Substitutions in a nanobody against an ATP synthase epsilon chain

The target was the ATP synthase epsilon chain of Anaplasma platys.

Target sequence: MECLAVEFVSPCKKADYPSVRSLTARTVRGEFTVMARHEKSVMSLLPGFIVLKKEDGGEVMVLASGVTLTIKDNMCCVISEVFVLPEESSQEELRRFRDEVAKLTSSGGVIGELSRTDLRFIDMVLAK

Starting nanobody, numbered sequentially along the chain: EVQLVESGGGLVQAGGSLRLSCVASGITSSLAVTAWYRQPPGNERDWVATIFSTSRIYADSVKGRFTVSRDNAKNTLYLQMNSLEPEDTATYYCWDYFRNIWGQGTLVTVSS

Folding the sequences together gives this model.
């Protein structure tokens, strides 16, 4: 079977996605996509969106910060300080994510630009 | 090798409507998170709207007047602009989050 299992883990919660076609995220080197049969890897991800394309054609979008991604035997473990599903998460979870992103908004280049964009998004969601 | 090409700009009178398009070419992966920005003459580039999944987020200055959408079959993003005001005059750019790339821009001029 050519699919991934993906698990998000933080101190407060877990989320499991057993039938994923691909995981896409950002590293300091740019966009990174994981598919089945990816070699064993460990890497840090930038704060921001992680996008899962499920085998059934659906998408899952997760905002995460403080992220280490491990890949082994078609399993991705996304270990994070905080992660939220923006349309489902509590105000407390969103504020925690916002606080992590805010630390990076003064950065130059891509990190700063993405952090300011994510911060703007989270602030608008929180104002609802 | 991914390129974004905006179109649909032009001259429109205040109160009018205009639809901008952003066509992505060379796409091999996700365009799941994209945005529209605008640069008024002599000013810095300002955020307008972001689209991801089923969520659409707008700057306060355009909320209620602009609508962002996406047609995945055509790899095209749209910005529907209604009730245009002279302050909406700007070059409008689309932006791809994952690759941090911009289109060339399309000029919108709103006359009063």
């Amino acid at each position: 079977m050519e699919c991934l299992a993906v698990e998000f883990v933080s101190p407060c919660k877990k989320a499991d996605y057993p039938s994923v076609r691909s995981l896409t995220a950002r590293t300091v080197r740019g966009e990174f996509t994981v598919m089945a049969r990816h070699e064993k890897s460990v890497m840090s991800l930038l704060p921001g969106f992680i996008v899962l394309k499920k085998e059934d054609g659906g998408e899952v979008m997760v905002l995460a910060s403080g992220v280490t991604l491990t890949i082994k035997d078609n399993m991705c473990c996304v270990i994070s300080e905080v992660f939220v599903l923006p349309e489902e998460s509590s105000q407390e979870e969103l504020r925690r994510f916002r606080d992590e992103v805010a630390k990076l908004t003064s950065s130059g280049g891509v990190i700063g630009e993405l952090s300011r964009t994510d911060l703007r998004f989270i602030d608008m969601v929180l104002a609802k | 090798e991914v390129q974004l090409v905006e179109s649909g700009g032009g001259l429109v009178q205040a109160g009018g409507s205009l639809r901008l398009s952003c066509v992505a070419s060379g796409i091999t992966s996700s365009l799941a998170v994209t945005a529209w920005y605008r640069q008024p003459p002599g000013n810095e580039r300002d955020w307008v709207a972001t689209i991801f999944s089923t969520s659409r987020i707008y700057a306060d200055s355009v909320k209620g007047r602009f609508t962002v959408s996406r047609d995945n079959a055509k790899n095209t993003l749209y910005l529907q602009m209604n009730s245009l005001e002279p302050e909406d005059t700007a070059t409008y750019y689309c932006w791809d989050y994952f690759r941090n790339i911009w289109g060339q821009g399309t000029l919108v001029t709103v006359s009063s």

All structures and changes in binding described here were predicted, not measured.

Trial 1 put F52R/S55N into CDR2 of the starting design, the first template, and predicted affinity was much lower. The binder's Phe52 had rested against the target's Met61 and Phe121, while its Ser55 hydrogen-bonded to the target's Glu87. The variant could not be placed reliably, but a charged arginine probably suited that greasy patch poorly.

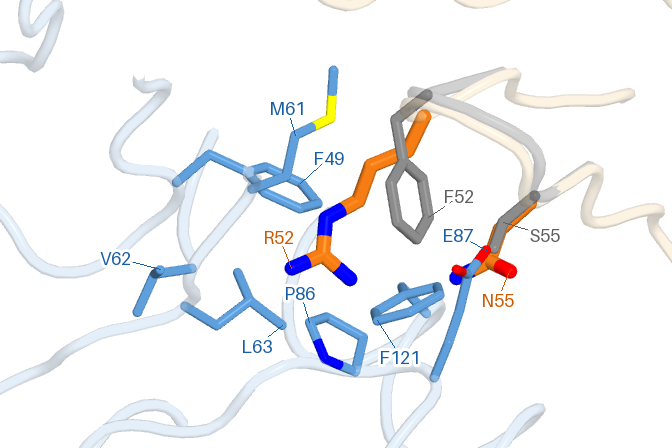
F52R/S55N overlaid on the template's pose near the target's Met61, Glu87 and Phe121, with old side chains gray, new ones orange and target residues blue. Dashes in these pictures mark polar contacts in a single prediction; the text follows the consensus of the predictions, so the two can differ.

Trial 2, S55I/F98D, underperformed badly in silico. In the template, Phe98 of CDR3 lay across the target's Thr24, Ala25, Arg26, Glu31, Phe49 and Val51. No dependable pose emerged. Aspartate would have swapped that broad ring for a negative charge near Glu31, and isoleucine lacked the hydroxyl that the binder's Ser55 offered the target's Glu87, so either could have hurt.

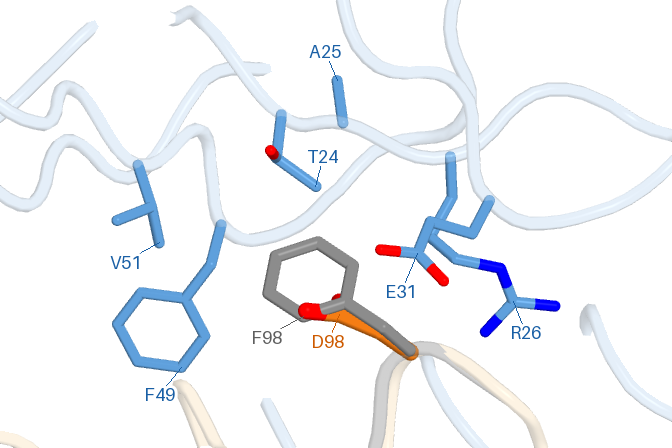
F98D overlaid on the template's pose, with the target's Thr24, Arg26, Glu31 and Phe49.

With F52I/F98W in trial 3, predicted affinity was lower. Both positions stayed hydrophobic, but the binder lost the ring that met the target's Met61 and Phe121 and gained a larger one by the target's Arg26 and Phe49. The binding mode was uncertain, though the result suggested that shape mattered as well as greasiness.

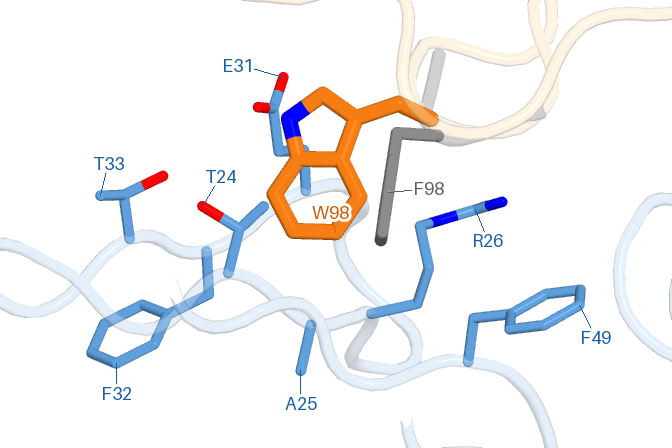
F98W overlaid on the template's pose, with the target's Arg26, Glu31, Thr33 and Phe49.

Trial 4 tried S29R/Y97V, and predicted affinity fell steeply. The binder's Ser29, in CDR1, had hydrogen-bonded to the target's Glu31. Its Tyr97, in CDR3, had leaned on the target's Phe49 and hydrogen-bonded to that residue's backbone and to Asp118. No convincing complex was modelled, but valine has neither the reach nor the hydroxyl for that job.

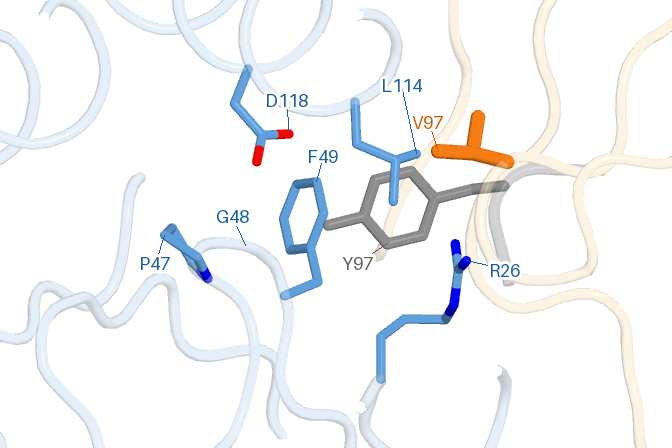
Y97V overlaid on the template's pose, with the target's Arg26, Phe49 and Asp118.

Y97W/R99G, in trial 5, also underperformed by a wide margin in silico. Tryptophan kept an aromatic ring at binder position 97 but changed its size and hydrogen-bonding geometry. Glycine removed the side chain with which the binder's Arg99 formed a salt bridge to the target's Glu31. With the pose unresolved, both were plausible causes.

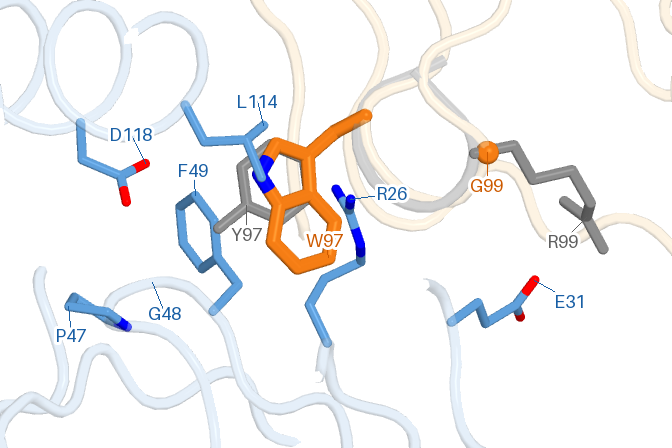
Y97W/R99G overlaid on the template's pose, with the target's Glu31, Phe49 and Asp118.

Trial 6 introduced A32Y/N100D, and predicted affinity was higher. In CDR1, Tyr32 met the same target residues as the alanine had, Val51 and Met61, presumably covering more of their nonpolar surface. In CDR3, Asn100 had only grazed the target's Glu113, whereas Asp100 settled against its Leu114. The binder's Trp95 also gained contact with the target's Arg120. Neither substitution could be credited alone, and both went into the new template.

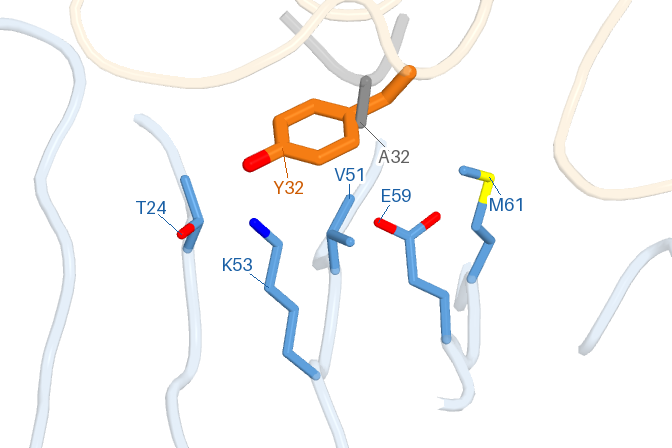
A32Y beside the target's Thr24, Val51, Glu59 and Met61.

In trial 7, F52R/R99K left predicted affinity far below that of the new template. There the binder's Phe52 was surrounded by the target's Met61, Pro86, Glu87, Phe121 and Val125. Lysine at position 99 kept the charge needed to pair with the target's Glu31, which made arginine in this mostly nonpolar site the likelier culprit, although the variant gave no trustworthy pose.

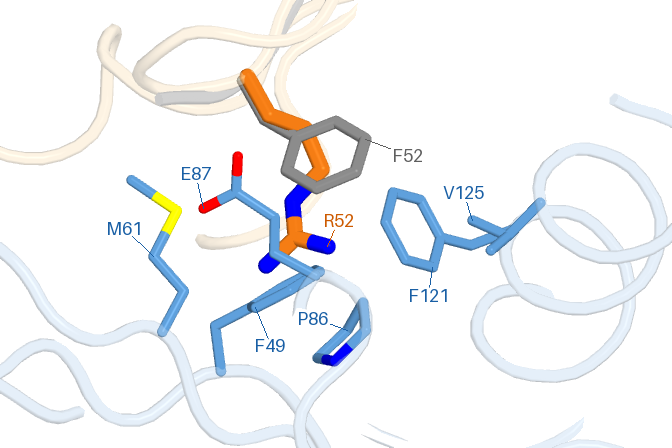
F52R overlaid on the template's pose, with the target's Met61, Pro86, Glu87, Phe121 and Val125.

Trial 8 combined V33Y/Y97W and heavily underperformed in silico. In the template, Val33 of CDR1 nestled against the target's Phe49, Met61 and Phe121, and Tyr97 was now modelled against the target's Phe121 and Met124. Enlarging both side chains may have crowded the area around Phe121, but the variant's placement was too uncertain to tell.

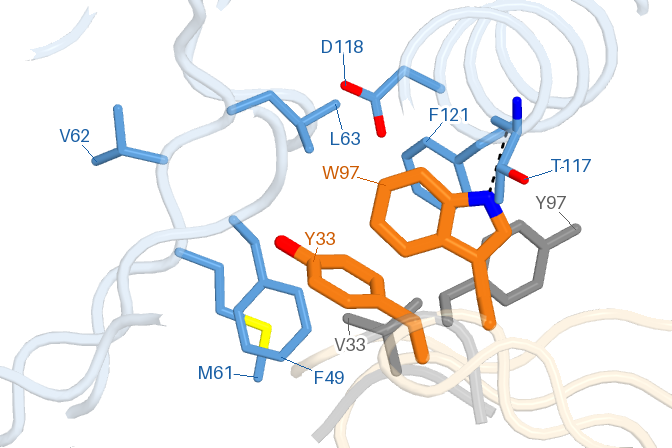
V33Y/Y97W near the target's Phe49, Met61, Asp118 and Phe121.

Predicted affinity was lower for Y32D/F98L in trial 9. The binder's Asp32 still touched the target's Val51, but lost Met61 and sat close to the like charge of Glu59. Its Leu98 made a backbone hydrogen bond to the target's Arg26 in place of the phenylalanine's broad packing. The binder's Tyr97 picked up the target's Phe49, Thr117 and Asp118, apparently too little to offset the repulsion and lost coverage.

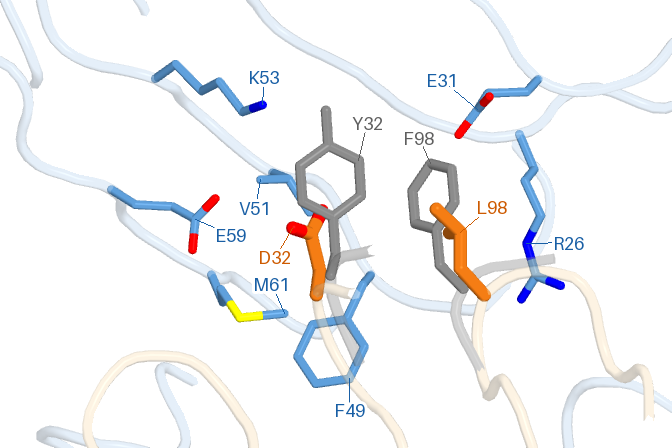
Y32D/F98L with the target's Arg26, Phe49, Val51, Glu59 and Met61.

Trial 10, S53I/Y97K, gave much lower predicted affinity and no settled pose. The binder's Ser53, in CDR2, had touched the target's Met61 and hydrogen-bonded to its Glu87. Isoleucine added branched bulk there, while lysine replaced the binder's Tyr97 ring with a flexible, charged chain that seemed a poor partner for the target's Phe121 and Met124.

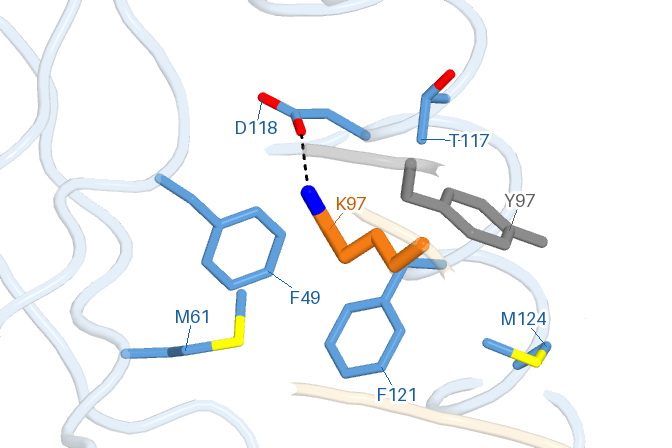
Y97K near the target's Phe49, Asp118, Phe121 and Met124.

V33Y/W95Y made up trial 11, which underperformed markedly in silico. The binder's Tyr33 kept the valine's contacts with the target's Phe49 and Met61 but lost Phe121. In CDR3, Trp95 had pressed against the target's Thr117 and Arg120, which the smaller Tyr95 merely brushed. Both changes loosened contact with the same target helix, a likely reason for the decline.

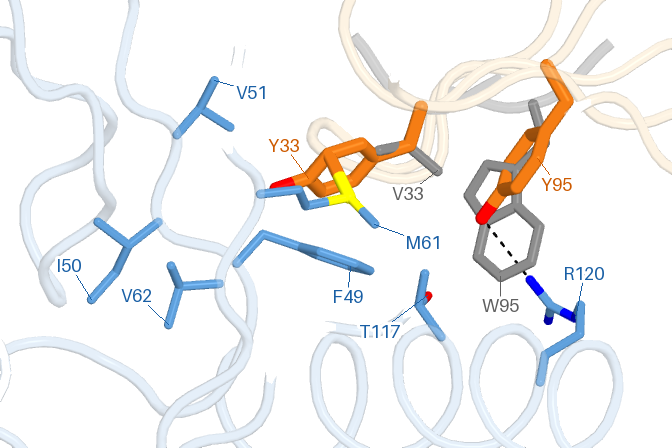
V33Y/W95Y with the target's Phe49, Met61, Thr117 and Arg120.

Trial 12 made W95I/R99I, and predicted affinity dropped sharply. No reliable arrangement was found for the complex. Isoleucine offered much less surface than the binder's Trp95 had presented to the target's Thr117 and Arg120, and at position 99 it could not form a salt bridge with the target's Glu31. Either loss might have been responsible.

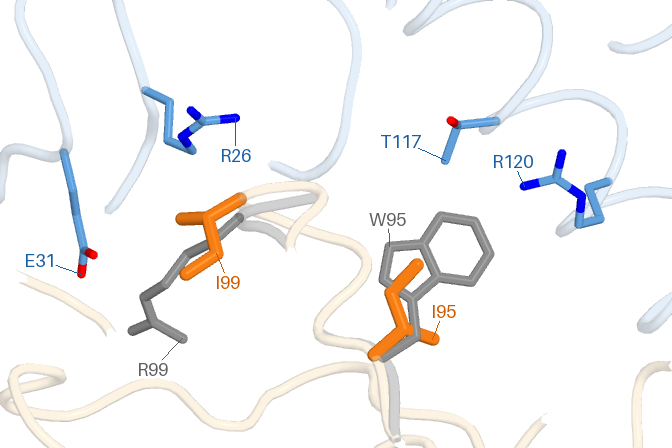
W95I/R99I overlaid on the template's pose, with the target's Arg26, Glu31, Thr117 and Arg120.

For I57D/D100N in trial 13, predicted affinity was far lower. The binder's Ile57, in CDR2, had lain against the target's Val125 and Lys128. Asp57 formed a salt bridge with Lys128 but let go of Val125, and the restored Asn100 traded contact with the target's Leu114 for a hydrogen bond to its Glu113. Meanwhile the binder's Thr54 and Ser55 lost their hydrogen bonds to the target's Glu87. The new polar pairings seemed not to repay those losses.

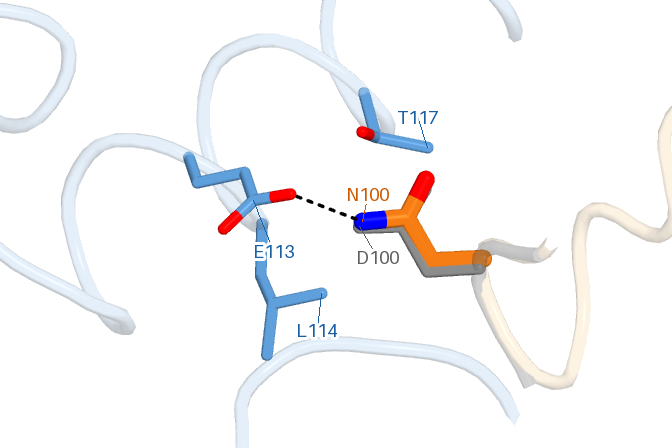
D100N beside the target's Glu113, Leu114 and Thr117.

Trial 14 paired S53M/I57D and underperformed severely in silico, with no credible pose. Methionine put a long side chain where the binder's small Ser53 had fitted by the target's Met61 and Glu87. Aspartate again removed the hydrophobic side chain facing the target's Val125, so crowding, lost packing or both may have been at work.

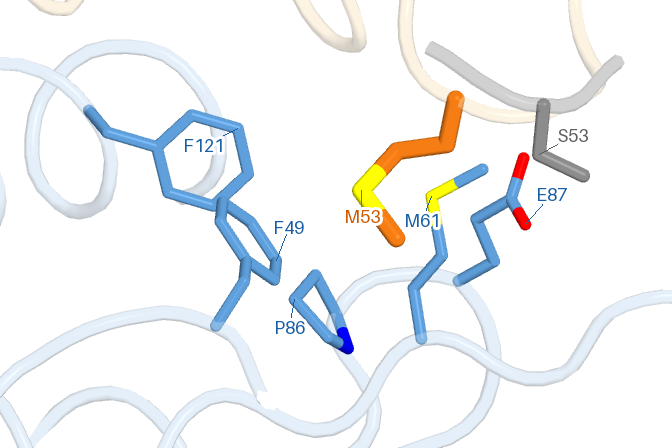
S53M near the target's Met61, Pro86, Glu87 and Phe121.

In trial 15, F52R/D100N produced much lower predicted affinity. It gave up the binder's Phe52 ring by the target's Met61, Phe121 and Val125, along with the Asp100 that had touched the target's Leu114. The pose was again indeterminate. Since the starting design had a defined pose with Asn100, and no Arg52 variant did, suspicion fell mainly on the arginine.

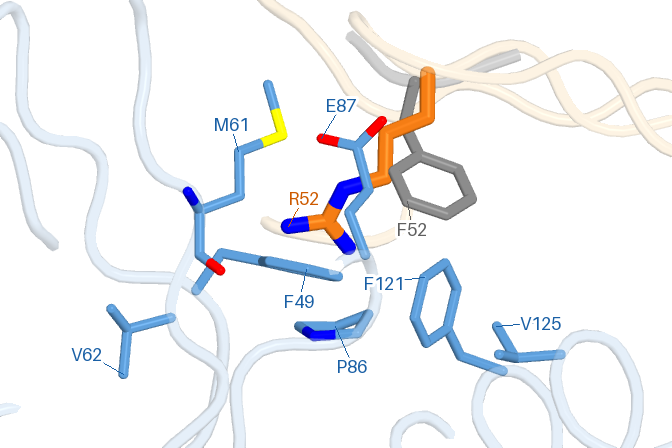
F52R overlaid on the template's pose, with the target's Phe49, Met61, Glu87, Phe121 and Val125.

Trial 16, Y97K/R99D, greatly underperformed the template in silico. The binder lost the ring that met the target's Phe121 and Met124, and the positive charge paired with the target's Glu31 became negative. Repulsion there would be expected, although the model could not position this variant with any certainty.

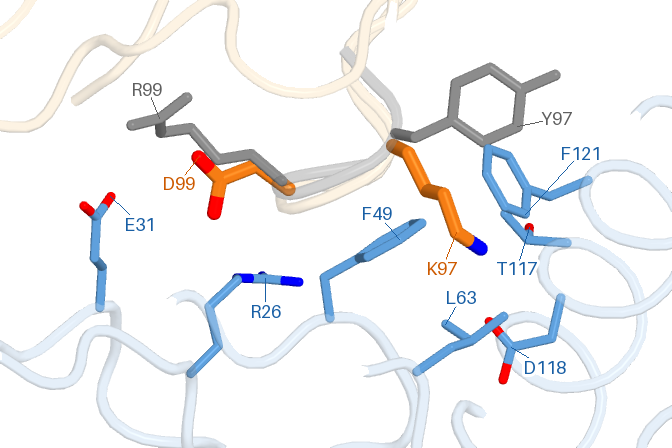
Y97K/R99D overlaid on the template's pose, with the target's Glu31, Phe49, Asp118 and Phe121.

Trial 17 brought S53G/I57L, and predicted affinity was much higher. The binder's Gly53 gave up the serine's hydrogen bond and only skimmed the target's Glu59, Met61 and Glu87. Its Leu57 lay against the target's Met124, where isoleucine had met Val125 and Lys128. Elsewhere, the binder's Thr50 reached the target's Phe121 and its Phe52 reached Phe49, while its Tyr32 exchanged Met61 for Glu59 and its Trp95 left Thr117 and Arg120. A smaller residue and a reshaped one may together have let CDR2 seat more closely. Both were carried into the new template.

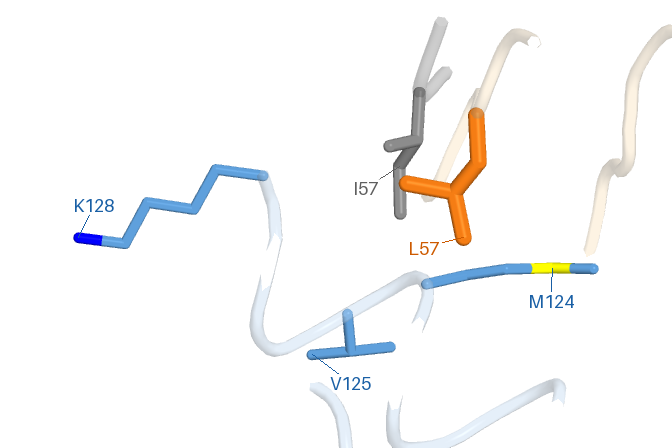
I57L beside the target's Met124, Val125 and Lys128.

With F52Y/R56T, trial 18 underperformed in silico. The binder's Tyr52 kept the target's Pro86, Glu87 and Phe121 but lost Phe49, Met61 and Val125, and the binder's Val33, Thr50 and Trp95 all slipped off Phe121. Neither arginine nor threonine at binder position 56 made lasting contact with the target. The added hydroxyl was therefore the likelier cause, perhaps fitting poorly in a snug, nonpolar site.

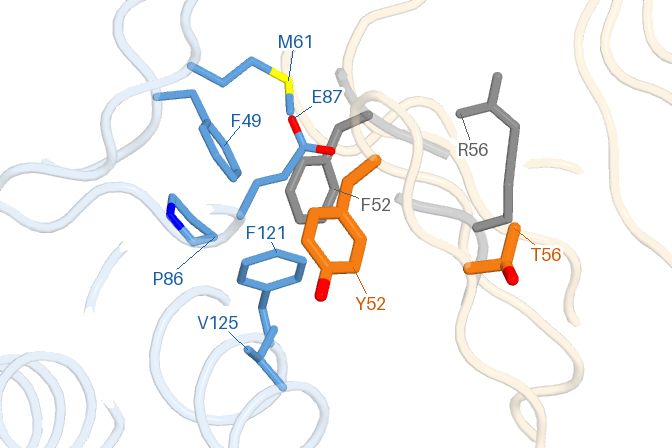
F52Y/R56T with the target's Phe49, Met61, Glu87, Phe121 and Val125.

Trial 19 tested V33P/Y97N, and predicted affinity was far lower. The binder's Val33 had touched the target's Phe49 and Phe121, whereas proline held no consistent contact. The template's Tyr97 had sat among the target's Arg26, Phe49, Thr117 and Phe121, hydrogen-bonding to Arg26 and the Phe49 backbone, but asparagine hardly reached this site. The binder's Tyr32 also lost the target's Thr24, Val51 and Glu59. New contacts from the binder's Leu31 and Trp95 apparently could not compensate.

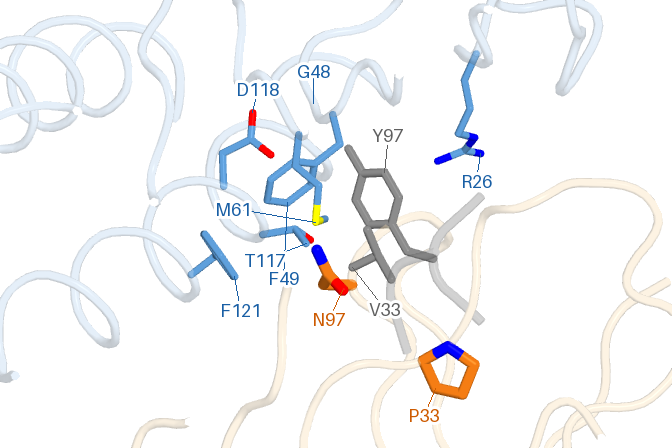
V33P/Y97N with the target's Arg26, Phe49, Thr117 and Phe121.

The best design overall was the template from trial 17, carrying A32Y/S53G/I57L/N100D. Its interface was modelled with confidence, and its predicted affinity was much higher than that of the starting nanobody.

Final sequence: EVQLVESGGGLVQAGGSLRLSCVASGITSSLYVTAWYRQPPGNERDWVATIFGTSRLYADSVKGRFTVSRDNAKNTLYLQMNSLEPEDTATYYCWDYFRDIWGQGTLVTVSS

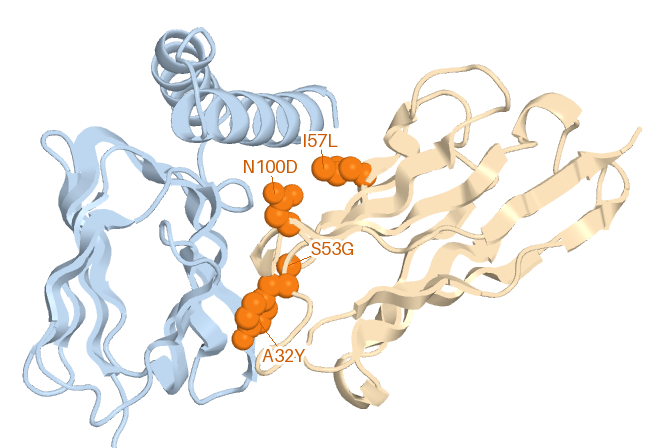
The final complex, with the target pale blue, the binder pale orange and side chains that differ from the start as orange spheres.

The predictions favored a binder that covered the target's hydrophobic surface around Phe49, Val51, Met61, Phe121, Met124 and Val125 with well-fitted side chains. Phenylalanines at binder positions 52 and 98 and tyrosine at 97 carried much of the interface, supported by Tyr32, Val33 and Trp95. In CDR2, the preferred combination was tiny glycine at 53 with hydrophobic leucine at 57. Polar contacts completed the fit: the binder's Ser29 and Arg99 met the target's Glu31, its Thr54 and Ser55 met Glu87, and its framework Arg70 paired with Glu59.

The predictions disfavored variants with a charge at binder positions 52, 97 or 98, aspartate at 32 or 57, bulk at 53, or a replacement for Val33, Trp95 or Arg99. Even swapping one aromatic ring for another at 52, 95, 97 or 98 went with lower predicted affinity. Because substitutions always came in pairs, these preferences are inferences, best supported where a pattern recurred, as it did for the binder's Phe52 and Tyr97.